User: The target is a bacterial YbjN domain-containing protein.

Target sequence: MVNREDVVNFLHRMDLEFEEVAEGMWTAYPDEQDGGAPLVINHAPPLLVFRLKVLDVPQDQQKCSDLYRALLRANATELVHAAYGLEEDDVILTESLELENLDFNEFQATVDSFQMALATHLDSLAGYRDC

Starting antibody Fv: VH: EVQLVESGGGLVQPGGSLRLSCAASGFTFSEDIMNWVRQAPGKGLEWVGQINNKYNNYTTHYAESVKGRFTISRDDSKNSLYLQMNSLKTEDTAVYYCARMSLFLLFRFYWGQGTTVTVSS VL: DIVMTQTPLSLSVTPGQPASISCKSSQSVTLRSRITFLNWVLQKPGQSPQRLIYEATKRASGVPDRFSGSGSGTDFTLKISRVEAEDVGVYYCMQTRGLPTFGQGTKLEIK

Structure prediction before any mutation:
């Protein structure tokens, strides 16, 4: 089972800027752009959990309805790994990997999927932000 | 919606005991760090203590002013946080707040409604 | 423990005028220049505390844009561009880099 040191080694192999913010919890920045939200990674046996904040849930009810439809469609047709979800007032991307037999290829594919989702969807989702 | 509802406050004499409860909903309780914060009448907010999640072995920490007298526990199957207060003093008189510290939202801090404890002869 | 120091402790403001509150921490609450574990909390009269600003600069949901936070490391500022009557209450800075600690509070009143 992949332990906390193995996760640190995976992060180094990705050549990502990262920091441990609590025991077994790291923030990483797969996009070097300033102001980008961190990818949060938590070693939570039996899982390795990934989350990334994408935008605030808008307060306008019509914008929310349109946004949720777009996110559900992206989950069904566009994402290879990860899925959009809601946590509090945040729209997030999230994924969980089983630590048993987790290898670098699966770790890398997951991080790459987060990078790809942001590159593909960030501009189109920006129109749902509140003023 | 995150909800934190405290109960068990009341009037108690110095030297007495009281047990506070906090019922949580709207989030995955077992993943987060839970805190107690108090506010004496006319005073500021004072952190009382916290209990970590299951992945960090439910480790507890306490403010010096309550160490040895107060015990924090949690029951993840009931989404509940507890504060056992023993050997109460008049200076423990306060509104007690349950507070969630979200791990994945990088320690965003969410407040309960509060319950009032009065320690008086 | 990380000590949080607020100034001023009391502030009386004419409606429509700006207000500014300073918070200083005894140690950096910014992790390696990226994540700042500094929060601003508002407690309106007779109410429980409510979230205002998280990560030093980000408004919580439902918080009007007249509220803004700034700063990093050890020095932080909360600004209200135009104070309204509903802004009355006590403002606390607090940090979550270590075990949580709070500033003394700043009471905002309307003249």
């Amino acid at each position: 089972m992949v332990n906390r040191e193995d996760v640190v080694n995976f992060l180094h192999r990705m050549d990502l800027e990262f920091e441990e913010v609590a025991e077994g919890m790291w923030t990483a920045y797969p996009d070097e752009q300033d102001g980008g939200a961190p990818l949060v990674i938590n070693h939570a046996p039996p899982l390795l959990v990934f989350r990334l904040k994408v935008l605030d849930v808008p307060q306008d009810q019509q914008k929310c309805s349109d946004l949720y439809r777009a996110l559900l469609r992206a989950n069904a047709t566009e994402l290879v790994h990860a899925a959009y979800g809601l946590e509090e007032d945040d729209v997030i991307l999230t994924e969980s990997l089983e630590l048993e037999n987790l290898d670098f290829n699966e770790f890398q594919a997951t991080v790459d999927s987060f990078q790809m989702a942001l590159a593909t969807h960030l501009d189109s989702l920006a129109g749902y932000r509140d003023c | 919606e995150v909800q934190l509802v405290e109960s068990g406050g009341g009037l108690v004499q110095p030297g007495g005991s009281l047990r506070l409860s906090c019922a949580a909903s709207g989030f995955t309780f077992s993943e987060d760090i839970m805190n107690w914060v108090r506010q004496a009448p006319g005073k500021g907010l004072e952190w009382v203590g916290q209990i970590n999640n299951k992945y960090n072995n439910y480790t507890t920490h306490y403010a010096e002013s309550v160490k040895g007298r107060f015990t924090i526990s949690r029951d993840d199957s009931k989404n509940s946080l507890y504060l056992q207060m023993n050997s109460l003093k008049t200076e423990d008189t306060a509104v007690y707040y349950c507070a969630r510290m979200s791990l994945f939202l990088l320690f965003r801090f969410y407040w309960g409604q509060g319950t009032t404890v009065t320690v008086s002869s | 423990d990380i000590v949080m120091t607020q100034t001023p402790l009391s502030l009386s403001v004419t409606p429509g005028q700006p207000a500014s509150i300073s918070c200083k921490s005894s140690q950096s609450v910014t992790l390696r220049s990226r994540i700042t574990f500094l929060n601003w909390v508002l407690q309106k009269p007779g109410q429980s505390p409510q979230r205002l600003i998280y990560e030093a600069t980000k408004r919580a949901s439902g918080v009007p844009d007249r509220f803004s936070g700034s700063g990093s490391g050890t020095d932080f500022t909360l600004k209200i561009s135009r104070v309204e009557a509903e802004d009355v209450g006590v403002y606390y800075c607090m940090q979550t880099r270590g075990l949580p600690t709070f500033g003394q509070g700043t009471k905002l009143e309307i003249k």

Reply: Every structure and binding outcome here is a computed prediction, not a measurement.

User: I mark binder residues H: or L: for heavy or light, leave target residues unprefixed, and number each chain sequentially. Can the first step, L:Ile35→Val with L:Gly98→Lys, be regarded as beneficial?

Reply: No, it is predicted to be inconsequential, so the start remains the current lead. In CDR-L1, L:Ile35 rests against Thr27, whereas the shorter valine only grazes Tyr29 and Pro38. Neither L:Gly98 nor L:Lys98 keeps a lasting contact with the target.

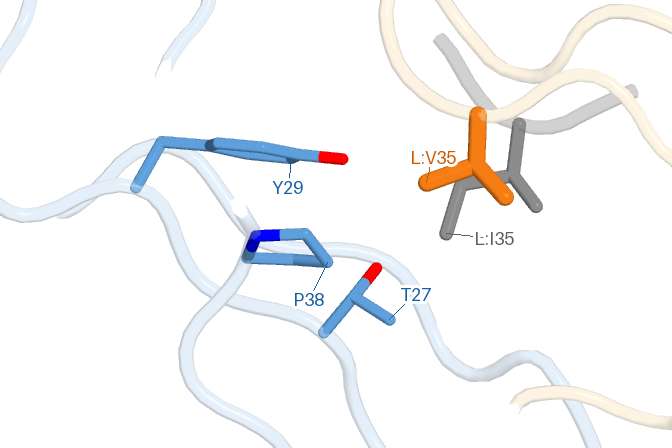
L:Ile35→Val is shown with the old side chain gray, the new one orange, and target residues Thr27, Tyr29 and Pro38 blue. Dashes in these pictures mark polar contacts in a single prediction; the text counts only contacts that most of the models share.

User: State whether H:Asn56→Lys is favourable or unfavourable for binding.

Reply: Neither; it looks neutral in the prediction and is not kept. The CDR-H2 asparagine only brushes Arg4 and Glu23, while lysine lies against Glu23 and hydrogen-bonds to its backbone. H:Tyr55 loses contact with Pro45, which may offset that gain.

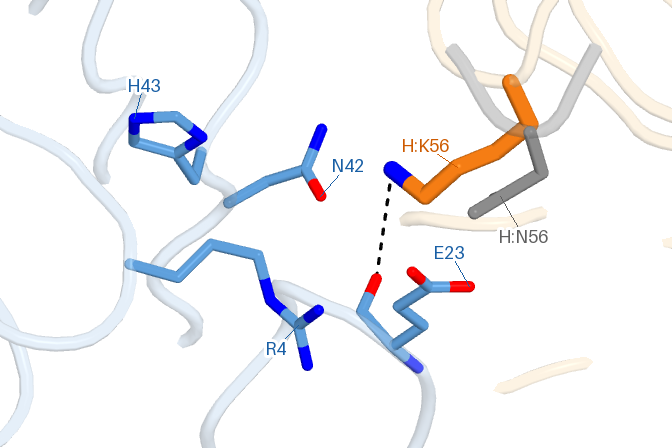
H:Asn56→Lys is shown with Arg4, Glu23, Asn42 and His43.

User: Would H:Tyr55→Leu make the binder better?

Reply: Probably not; it is modelled as worse, and the current lead stands. The tyrosine in CDR-H2 covers Ala44 and Pro45, but leucine reaches only Ala44. New contacts elsewhere, including H:Leu106 against Thr27, apparently do not compensate.

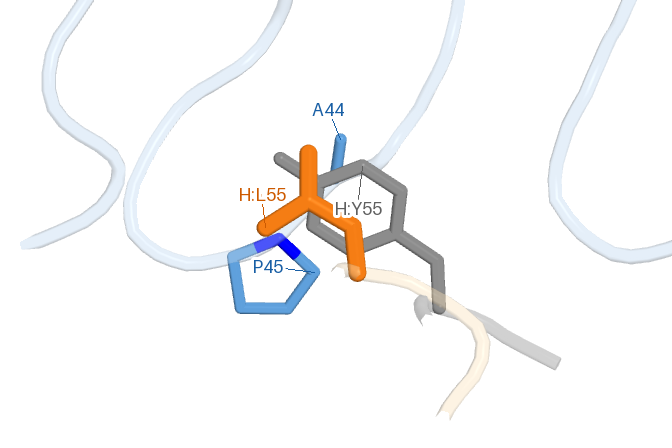
H:Tyr55→Leu is shown beside Ala44 and Pro45.

User: Briefly: H:Tyr55→Ser and binding?

Reply: It improves predicted binding, and this variant becomes the current lead. Serine also keeps Ala44 and gives up Pro45, but its backbone hydrogen-bonds to Arg4. A small polar residue may let the loop settle more comfortably. Simply shrinking the side chain cannot be the whole reason, since leucine does worse than tyrosine.

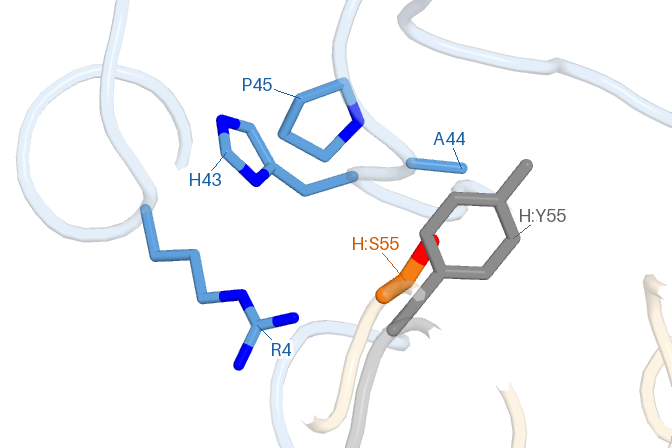
H:Tyr55→Ser is shown with Arg4, His43, Ala44 and Pro45.

User: Should H:Phe104→Glu be avoided?

Reply: Yes, predicted binding drops, so phenylalanine stays. Its ring, in CDR-H3, lies across Val40, Asn42, Val49 and Arg51 on the target's strands. Glutamate forms a salt bridge with Arg51 but abandons the rest of that patch and sits near the negative Glu87. The salt bridge from H:Glu31 to Arg51 also disappears, so the replacement seems to sacrifice packing merely to exchange charge partners.

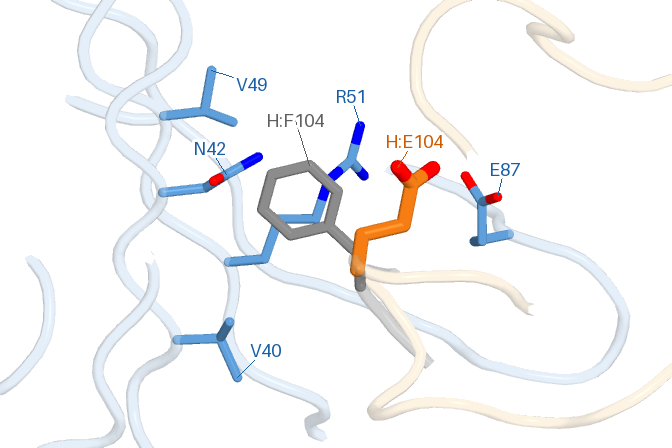
H:Phe104→Glu is shown with Val40, Asn42, Val49, Arg51 and Glu87.

User: Can H:Leu106→Glu be regarded as beneficial for engagement of the target?

Reply: No, it is predicted to be severely detrimental and is dropped. This CDR-H3 leucine sits against Val40, whereas glutamate only skims Pro38 and Val40. The likely cost is losing a hydrophobic contact while placing a charge beside nonpolar groups that cannot replace its surrounding water.

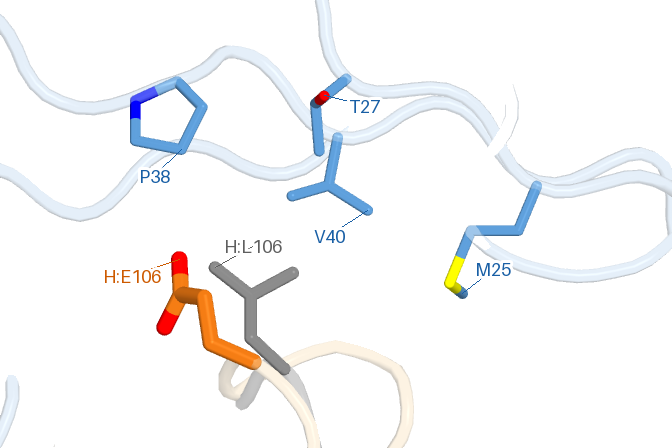
H:Leu106→Glu is shown with Met25, Thr27, Pro38 and Val40.

User: Is L:Leu31→Phe together with L:Ser61→Gly favourable or unfavourable?

Reply: Unfavourable in the prediction, so neither is kept. In CDR-L1, phenylalanine retains leucine's contacts with Glu19 and Val21 and adds Glu20. In CDR-L2, glycine loses most of serine's contact with Asp89. Either the added bulk or the lost side chain could be responsible; this step cannot separate them.

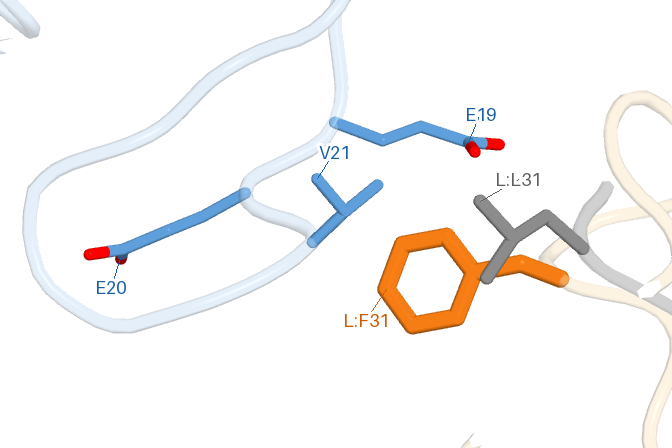
L:Leu31→Phe is shown beside Glu19, Glu20 and Val21.

User: Would H:Phe104→Tyr with L:Arg32→Ser make the binder better?

Reply: Probably, yes; predicted binding improves, and both enter the current lead. Tyrosine keeps a ring against Asn42, Val49 and Arg51, losing Val40 but adding a hydrogen bond to Asn42. L:Ser32 hydrogen-bonds to Glu19, which the arginine held through its backbone, and H:Phe107 now meets Met25. Combining aromatic packing with a polar bond plausibly helps, but the credit belongs to the pair.

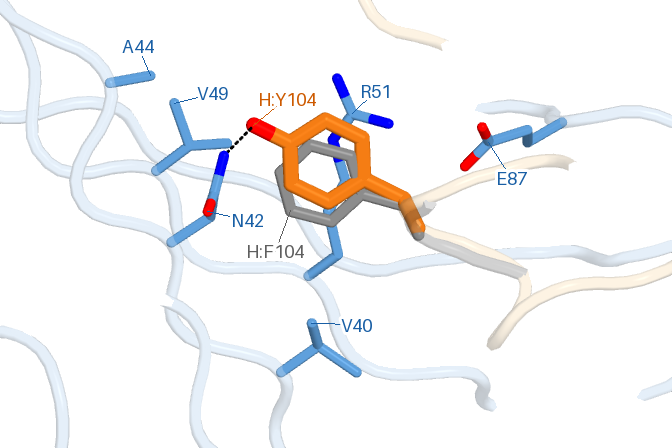
H:Phe104→Tyr is shown with target residues including Val40, Asn42, Val49 and Arg51.

User: Briefly: what do H:Tyr110→Arg and L:Arg34→Leu together do to binding?

Reply: They have no clear predicted effect, and the current lead is unchanged. Despite its positive charge, H:Arg110 hardly reaches Glu88, where the CDR-H3 tyrosine rested. In CDR-L1, leucine forfeits a salt bridge to Glu17 and contact with Tyr29. Gains elsewhere, including a salt bridge from H:Arg100 to Glu87, may balance these losses.

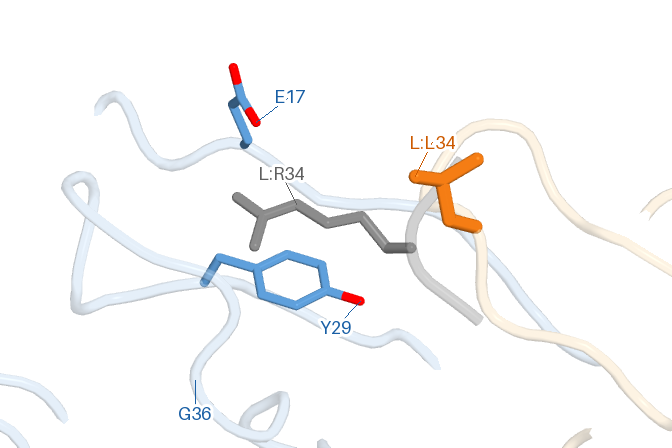
L:Arg34→Leu is shown with Glu17, Tyr29 and Gly36.

User: Should H:Ser55→Lys be avoided?

Reply: Yes, binding is expected to drop, so serine stays. Lysine hydrogen-bonds to Asn42 and the backbones of Glu23, Gly24 and His43. However, serine's contacts with Ala44 and Arg4 vanish, as does the bond from H:Asn56 to Arg4. The new bonds may not repay those losses and the cost of pinning down a long, charged side chain.

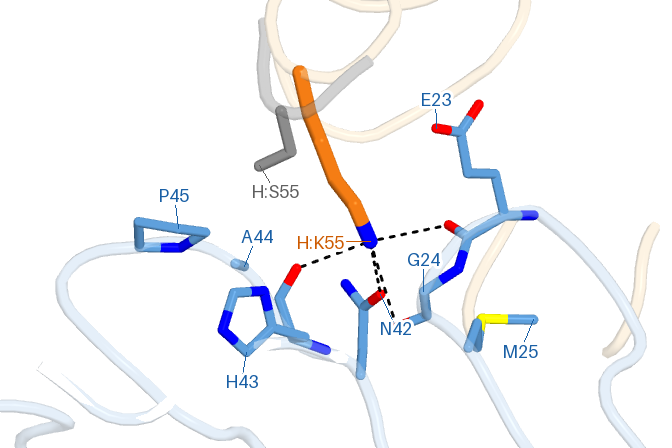
H:Ser55→Lys is shown with target residues including Glu23, Gly24, Asn42, His43 and Ala44.

User: Can H:Leu106→Phe be regarded as beneficial?

Reply: No, it is computed to be detrimental, and leucine is retained. The ring keeps the Val40 contact and adds Thr27 and Pro38, but H:Phe107 leaves Met25 and L:Arg34 loses its salt bridge to Glu17. The extra bulk may disturb the surrounding fit. Taken with glutamate's result, this suggests a need for a moderately sized nonpolar residue.

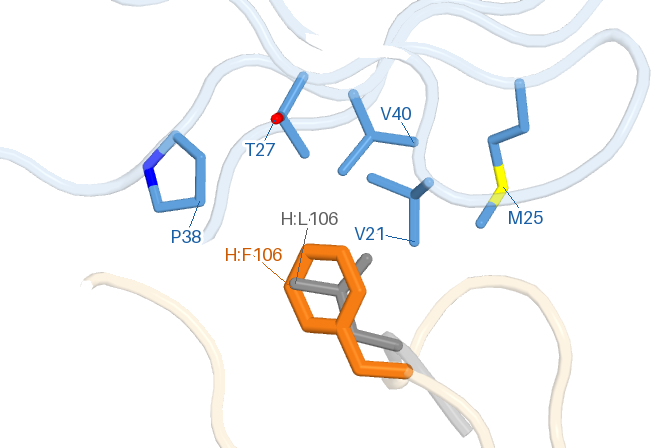
H:Leu106→Phe is shown with Val21, Met25, Thr27, Pro38 and Val40.

User: State whether H:Arg108→His is favourable or unfavourable for binding.

Reply: Unfavourable, by prediction, so it is set aside. The CDR-H3 arginine forms a salt bridge with Asp90, despite lying near the positive Lys53. Histidine, shorter and mostly uncharged, holds no stable contact, and the CDR-H2 hydrogen bonds to Arg4 also go. Reaching Asp90 seems worth the nearby repulsion.

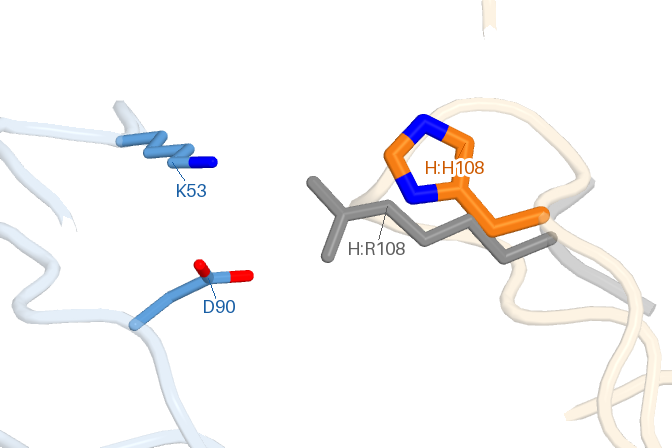
H:Arg108→His is shown with Lys53 and Asp90.

User: Would H:Leu105→Gln make the binder better?

Reply: Probably, yes; modelled binding improves, and the replacement joins the current lead. The CDR-H3 leucine merely leans on Glu87 and Glu88. Glutamine stays against Glu87 and hydrogen-bonds to its backbone, as well as to Glu88 and Asp90. An amide that donates hydrogen bonds likely suits this acidic patch better than a hydrocarbon does.

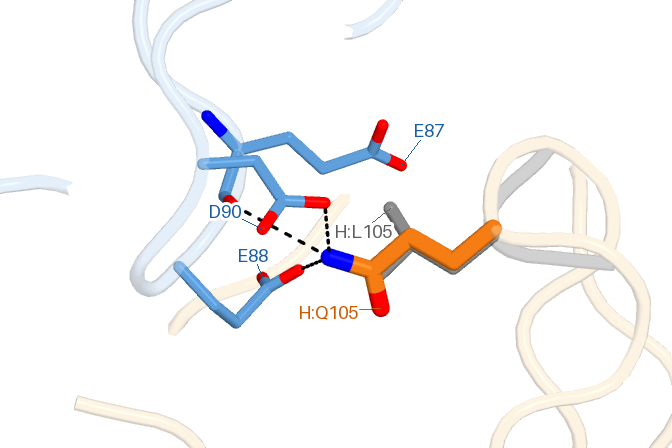
H:Leu105→Gln is shown with Glu87, Glu88 and Asp90.

User: Briefly: L:Ser33→Ile and binding?

Reply: No appreciable effect is predicted, so serine stays. This CDR-L1 residue touches Tyr29 and hydrogen-bonds to Glu19 through backbone and side chain, while isoleucine makes no persistent contact. The contacts do not explain why that loss costs so little.

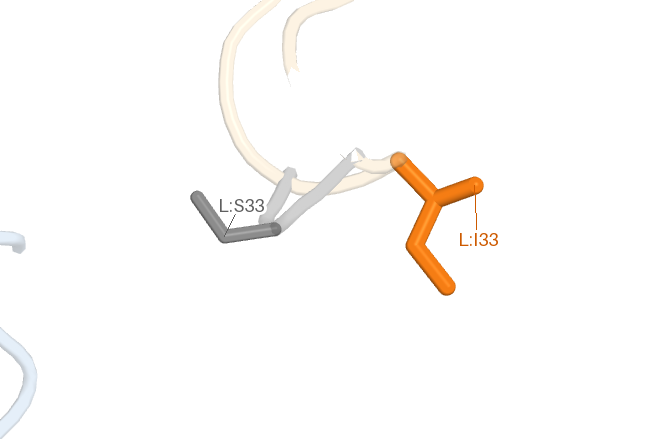
L:Ser33→Ile is shown with the old binder laid onto the new pose and no target residue near enough to draw.

User: Should L:Ser61→Tyr be avoided?

Reply: Not necessarily; it is predicted to be neutral, though it is not adopted. Both residues lie against Asp89, and tyrosine trades serine's hydrogen bond to Gln59 for packing there, perhaps an even exchange. L:Ser33 loses its bonds to Glu19, again without evident cost.

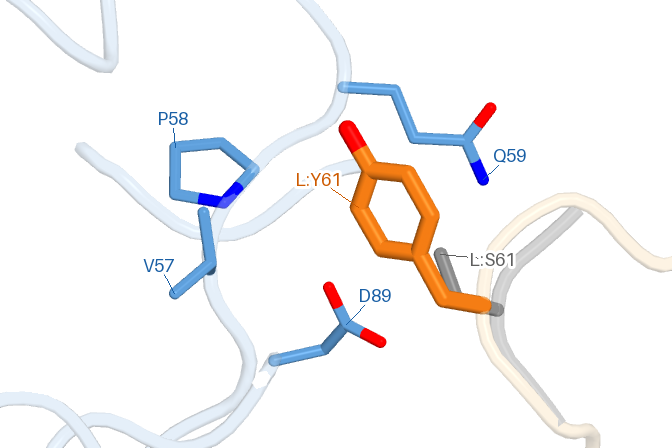
L:Ser61→Tyr is shown with Val57, Pro58, Gln59 and Asp89.

User: Can L:Ser32→Ile be regarded as beneficial for engagement of the target?

Reply: No, it is inconsequential in the prediction, and the current lead stands. Serine's hydrogen bond to Glu19 gives way to one from isoleucine's backbone, which may be why the side chain matters little.

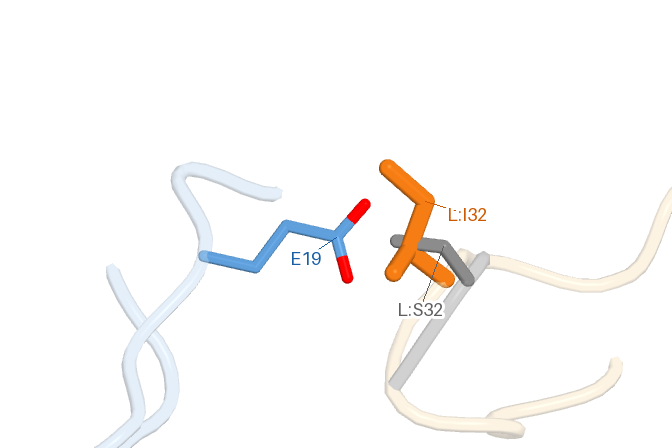
L:Ser32→Ile is shown beside Glu19.

User: Which variant ranks best overall?

Reply: The one carrying H:Tyr55→Ser, H:Phe104→Tyr, H:Leu105→Gln and L:Arg32→Ser. It is predicted to bind far better than the start, and its interface is modelled with confidence.

Its sequence is: VH: EVQLVESGGGLVQPGGSLRLSCAASGFTFSEDIMNWVRQAPGKGLEWVGQINNKSNNYTTHYAESVKGRFTISRDDSKNSLYLQMNSLKTEDTAVYYCARMSLYQLFRFYWGQGTTVTVSS VL: DIVMTQTPLSLSVTPGQPASISCKSSQSVTLSSRITFLNWVLQKPGQSPQRLIYEATKRASGVPDRFSGSGSGTDFTLKISRVEAEDVGVYYCMQTRGLPTFGQGTKLEIK

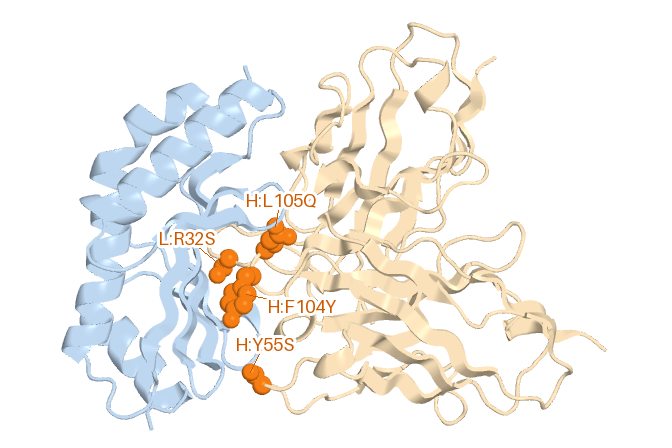
The whole final complex is shown with the target pale blue, the binder pale orange, and side chains that differ from the start as orange spheres.

User: What does this target want from a binder?

Reply: The predictions favour an interface carried by CDR-H3. Against the target's strands, they prefer an aromatic ring such as H:Tyr104 over Asn42, Val49 and Arg51, and the medium-sized, nonpolar H:Leu106 on Thr27 and Val40. At the acidic patch of Glu87, Glu88 and Asp90, they prefer the hydrogen-bonding amide of H:Gln105 and the long, positive H:Arg108. In CDR-H2, the small H:Ser55 beside Ala44 does best of the residues tried.

The light chain looks more tolerant, accepting isoleucine in place of L:Ser32 or L:Ser33, although L:Leu31→Phe with L:Ser61→Gly fares worse. Above all, the predictions argue against replacing H:Leu106 with glutamate. They also disfavour phenylalanine there, glutamate at H:104, histidine at H:108, and leucine or lysine at H:55. Matching each patch in size and chemistry appears to matter more than adding contacts.